The target is a putative pterin-4-alpha-carbinolamine dehydratase from Glycomyces. The site is a mostly helical surface rich in alanine and leucine, bordered by polar side chains and loops.

Target sequence: MSDQPLTEAEIELALSELPGWSHVDDRLERTWSFGGHLQALAAATAIGLLNEQRNHHSDLAVNYDKLTVATTTHSAGHKVSAKDIDLATAVSLLLD

The binder is a 68-residue minibinder that lays two helices across this surface.

Starting design: QPPESFSPKQKKIHRLAEKTILTEAAKAAARLRKMSSGAEKEAYARRMAIKFLKMGKRFLRMIANADQ

Nothing here is measured in a laboratory: the structures are computed, and each outcome is a model's judgment of the predicted interface. Each variant is built on the working design, meaning the best one so far, and is compared with it.

The predicted outcome of L53->K is a loss of binding to the target. In the binder's second helix, L53 nestles among the target's A43, A46, L94 and L95. With lysine there, the model cannot place the binder reliably, so the new contacts are unknown. A likely cause is the cost of bringing a charge into a nonpolar patch.

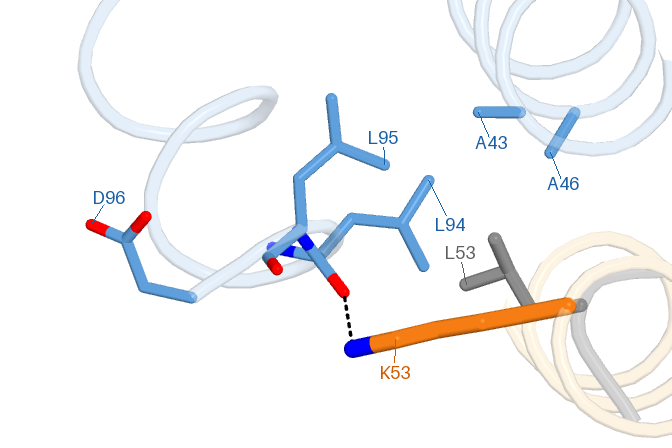
The L53->K swap beside target A43, A46, L94, L95 and D96, with the old side chain in gray, the new one in orange and the target's residues in blue. In every panel, a dashed line is a polar contact in that particular model; the description keeps to bonds found in a majority of the models.

According to the prediction, A49->W makes the binder worse at holding the target. A49, also in the second helix, fits its methyl group against the target's A46 and L94. The tryptophan variant yields no trustworthy bound arrangement, perhaps because its double ring needs more room than this close approach allows.

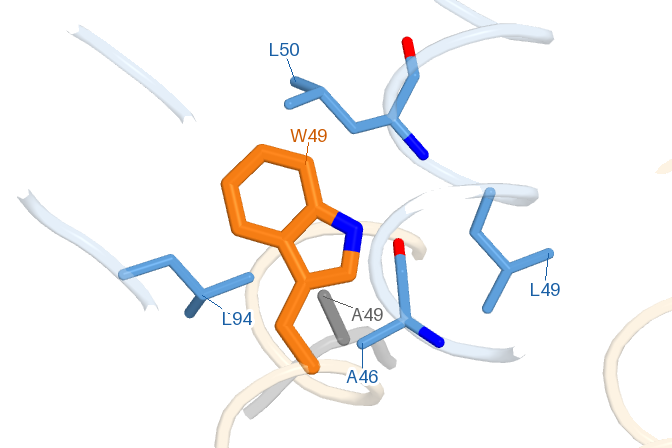
The A49->W swap with target A46, L49, L50 and L94.

In the model, A25->S seems to help binding. This first-helix position rests against the target's T45 both before and after the swap. Elsewhere, binder E18 now reaches target L41, and binder L60 reaches target L38. A small hydroxyl is a reasonable neighbor for threonine, but no hydrogen bond appears, so the gain may come from a subtle change in how the binder sits. S25 enters the working design.

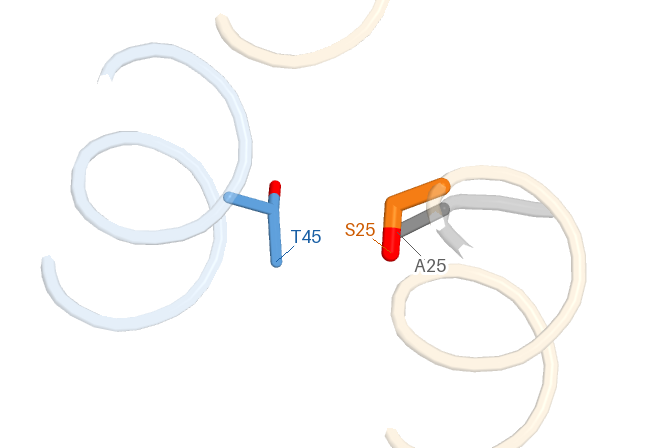
The A25->S swap next to target T45.

Swapping A49->S in the binder weakens its predicted binding. Serine keeps alanine's contacts with the target's A46 and L94 and adds a hydrogen bond to the A46 backbone, while binder L60 loses touch with target L38. The new bond may not repay the cost of taking a hydroxyl out of water. Together with the tryptophan result, this suggests that position 49 needs to be both small and nonpolar.

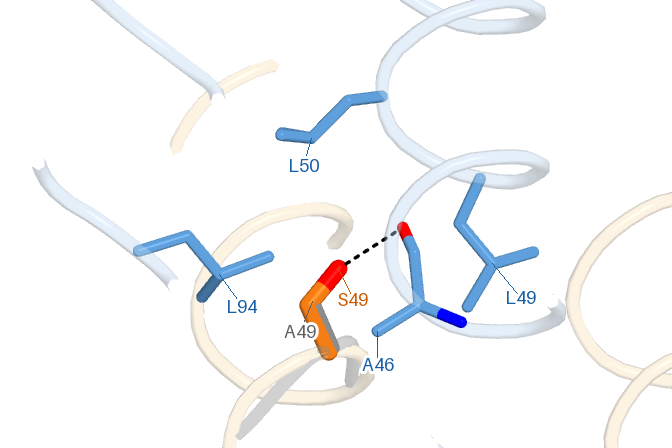
The A49->S swap with target A46, L49, L50 and L94.

The A45->L variant is expected to be far less able to bind the target. A45, in the second helix, lies against the target's Q53, and with leucine the binder's placement becomes uncertain. The branched side chain plausibly crowds a spot where the two proteins come close, and alanine stays.

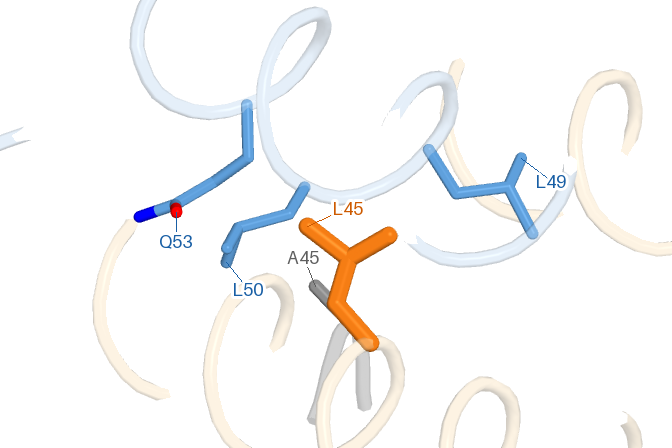
The A45->L swap near target L49, L50 and Q53.

The computed outcome of L60->D is a large gain in binding. Late in the second helix, L60 touches the target's G35, L38 and Q39. Aspartate instead meets G36 and Q39 and forms a hydrogen bond with Q39, while binder I21 picks up target L38. This edge of the site appears to suit a short polar group that can pair with the glutamine amide. D60 is carried forward.

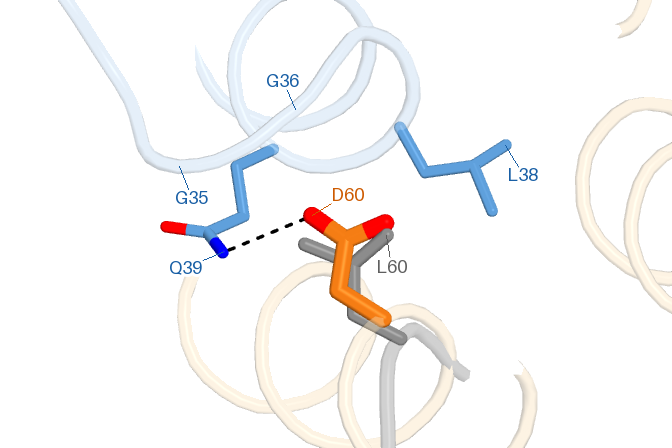
The L60->D swap with target G35, G36, L38 and Q39.

By the model's account, F52->L makes the binder much better at holding the target. The phenylalanine, in the second helix, contacts only the target's L49, whereas leucine reaches T45 and A46 as well. Both are hydrophobic, so the difference is probably one of shape, with the branched chain following the target helix more closely than a flat ring can. L52 joins the working design.

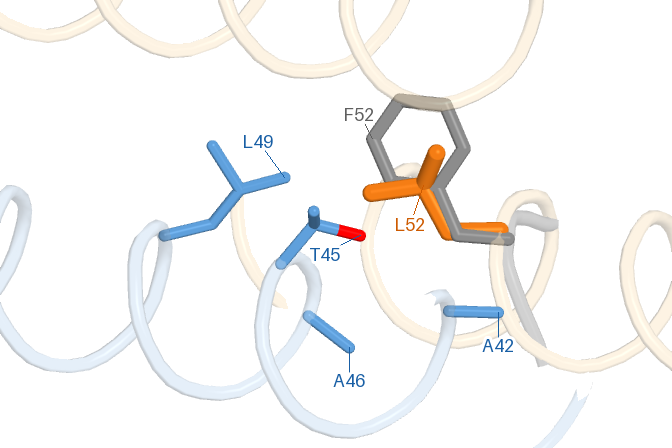
The F52->L swap alongside target A42, T45, A46 and L49.

R33->Y seems to hurt predicted binding badly. In the working design, R33 of the first helix lies against the target's E52 and forms a salt bridge with it. Tyrosine finds no lasting partner, and the contacts of binder I21 with target T45 and of binder L32 with target E52 also disappear. Removing the charge pair may loosen the first helix well beyond the swapped residue.

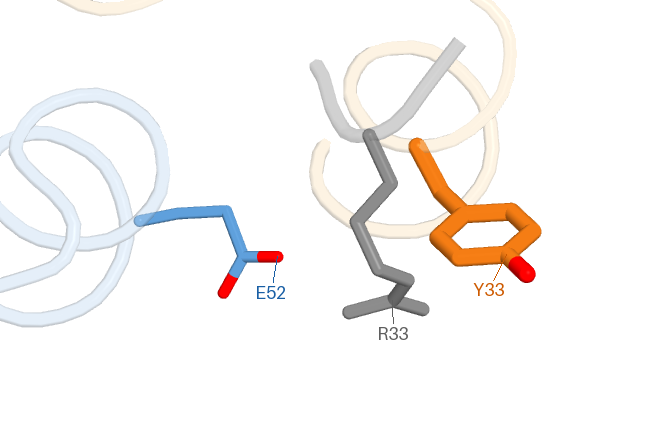
The R33->Y swap and target E52.

The swap E18->M weakens modelled binding to the target. Glutamate and methionine both lean on the target's L41 from the first helix. A nonpolar side chain might look like the natural partner for leucine, and the contacts do not explain why it fares worse.

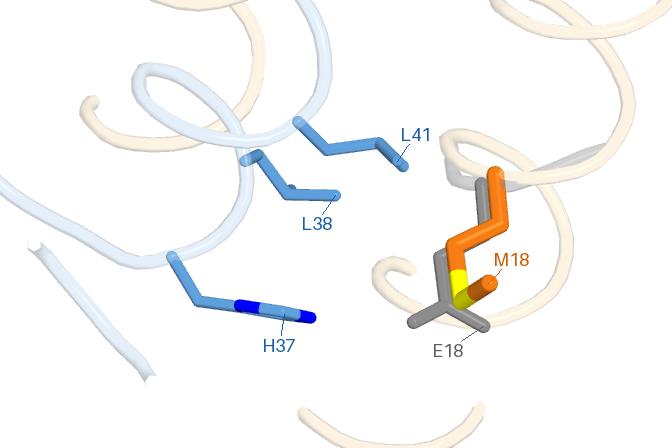
The E18->M swap near target H37, L38 and L41.

The E42->A variant is predicted to leave the binder about as able to bind as before. Early in the second helix, either side chain touches the target's Q53, which suggests that the carboxylate adds little here. With no clear gain, the working design keeps E42.

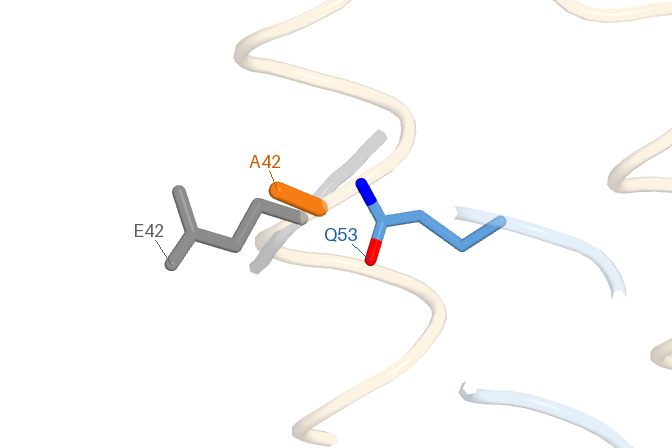
The E42->A swap beside target Q53.

For L32->A, the computed outcome is a loss of binding. From the first helix, L32 spans the target's L49 and E52, whereas alanine only grazes Q53. Binder R33 loses its close packing with target E52, and binder K41 and E42 come away from target Q53. A new salt bridge from binder E42 to target R54 and a contact from binder D60 to target L38 do not make up the difference. Leucine's reach probably helps seat this end of the interface.

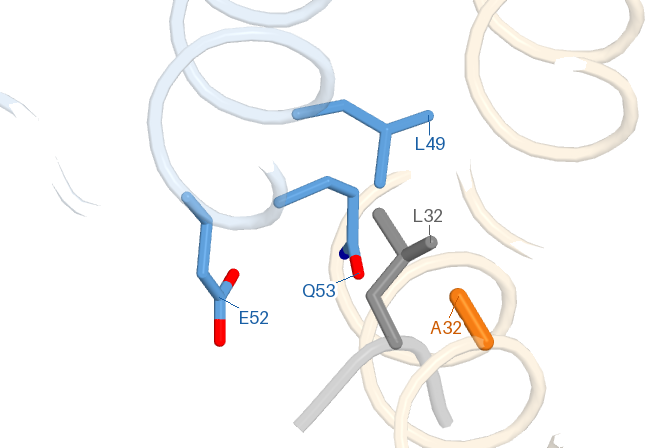
The L32->A swap with target L49, E52 and Q53.

According to the prediction, M48->E makes the binder no better or worse to any real degree. This second-helix position merely brushes the target's L49 with either side chain, so the new charge can presumably remain in water. M48 is retained.

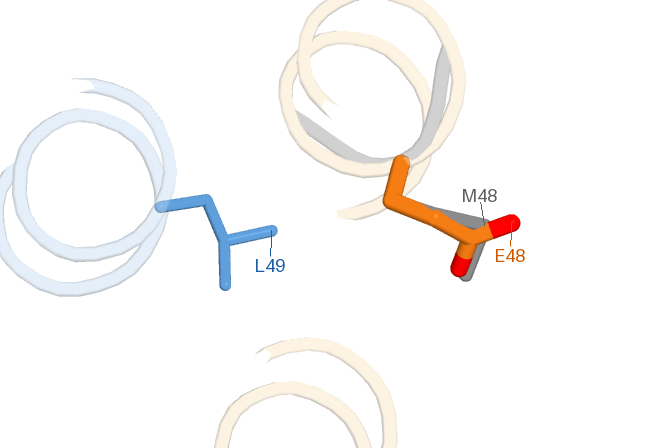
The M48->E swap near target L49.

L53->K, now made in the working design that carries S25, L52 and D60, seems to hurt binding in the model. This time a bound structure is available to inspect. Lysine forms a hydrogen bond to the backbone of the target's L94 but gives up leucine's snug fit among A43, A46, L94 and L95. As with serine at position 49, a backbone hydrogen bond appears to be poor compensation for putting a polar group into this patch.

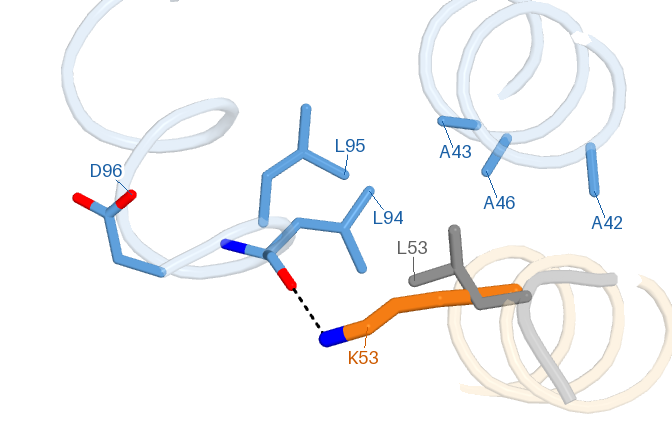
The L53->K swap with target A42, A43, A46, L94, L95 and D96.

The L53->W variant is expected to be less able to bind the target. Tryptophan keeps the target's A43, L94 and L95 and adds F34 and Q39, but loses A46, while binder A49 gains target L50. The ring is nonpolar, yet it probably spills beyond the space that leucine fills.

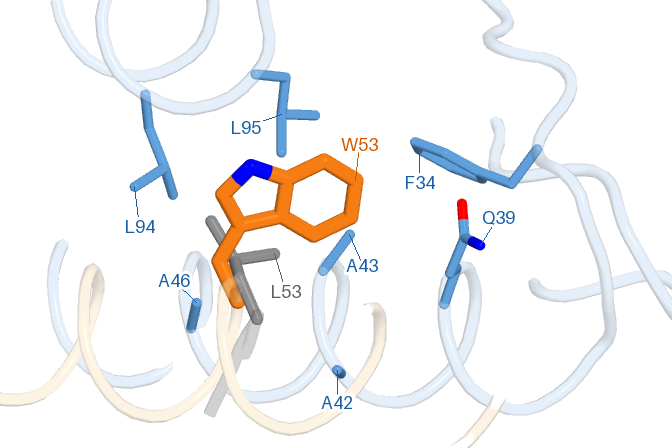
The L53->W swap with target F34, Q39, A42, A43, A46, L94 and L95.

Introducing L32->P greatly weakens predicted binding. Leucine's contacts with the target's L49 and E52 vanish, and proline makes no consistent ones of its own. Binder R33 loses both its packing and its salt bridge with target E52, and binder K41 leaves target Q53, although binder E42 pairs with target R54. Proline shares alanine's short reach and also lacks the backbone NH that a helix uses for hydrogen bonding, so local distortion may explain the larger loss.

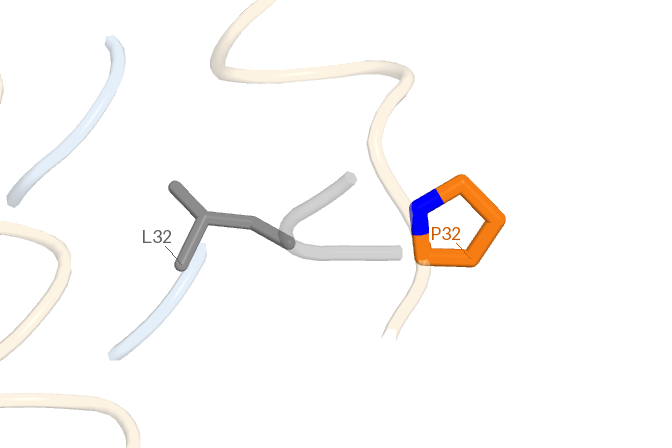
The L32->P swap, with the old binder laid onto the new pose and no target residue near enough to draw.

The predicted outcome of L53->G is a large loss of binding. With no side chain, glycine abandons the target's A43, A46, L94 and L95 and only skims A42. The patch is probably left unfilled, which fits a picture in which position 53 needs a hydrophobic side chain of moderate size.

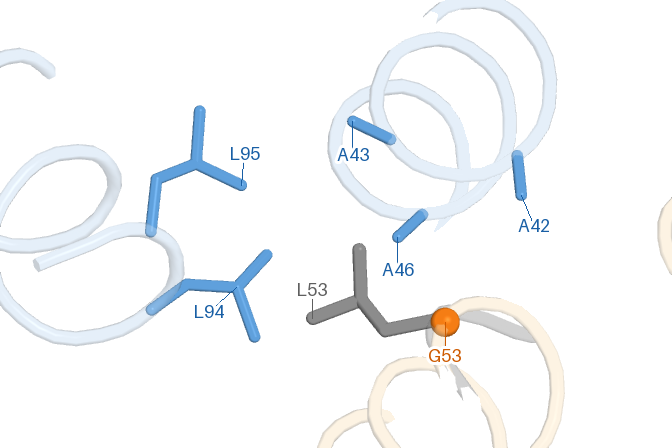
The L53->G swap with target A42, A43, A46, L94 and L95.

In the prediction, E18->L makes the binder much worse at holding the target. Leucine keeps the contact with target L41. Binder I21 loses target L38, while binder P2 and P3 gain target Y64 and H37, respectively, and binder E42 forms a salt bridge with target R54. These scattered changes hint at a shifted binder but do not account for the size of the loss.

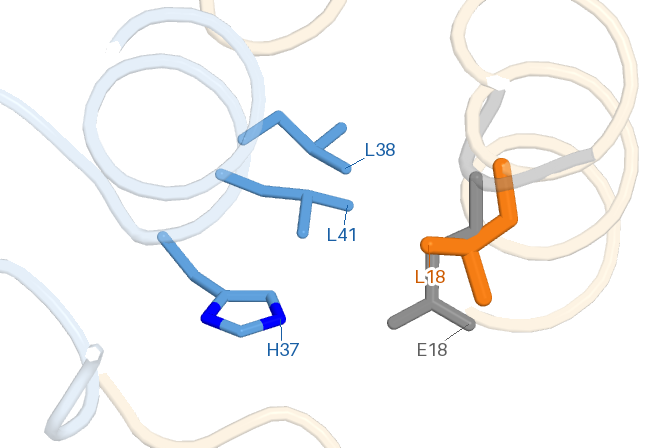
The E18->L swap near target H37, L38 and L41.

The best design overall is A25->S + F52->L + L60->D, with a confidently modelled interface and predicted binding far better than that of the start.

Final design: QPPESFSPKQKKIHRLAEKTILTESAKAAARLRKMSSGAEKEAYARRMAIKLLKMGKRFDRMIANADQ

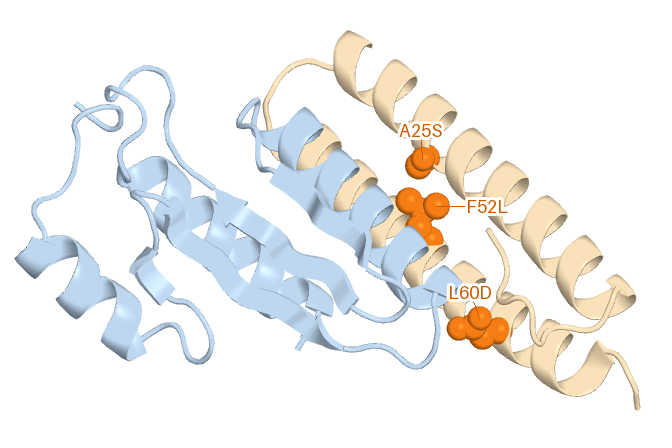
The final complex, with the target in pale blue, the binder in pale orange and the side chains that differ from the start as orange spheres.

The predictions favor a closely fitted nonpolar center with polar partners at its edges. In the center, binder L53 covers target A43, A46, L94 and L95, binder L52 follows T45, A46 and L49, and binder I21 and L32 extend the contact along the same target helix. Close approaches suit small binder residues: alanine at 45 and 49, and serine at 25. At the edges, binder R33 pairs with target E52 and binder D60 hydrogen-bonds to target Q39, while binder positions 42 and 48 tolerate the swaps tried. The predictions disfavor bulk at binder positions 45 and 49, polarity at 49 and 53, an oversized or missing side chain at 53, alanine or proline at 32, loss of the positive charge at 33, and methionine or leucine in place of E18.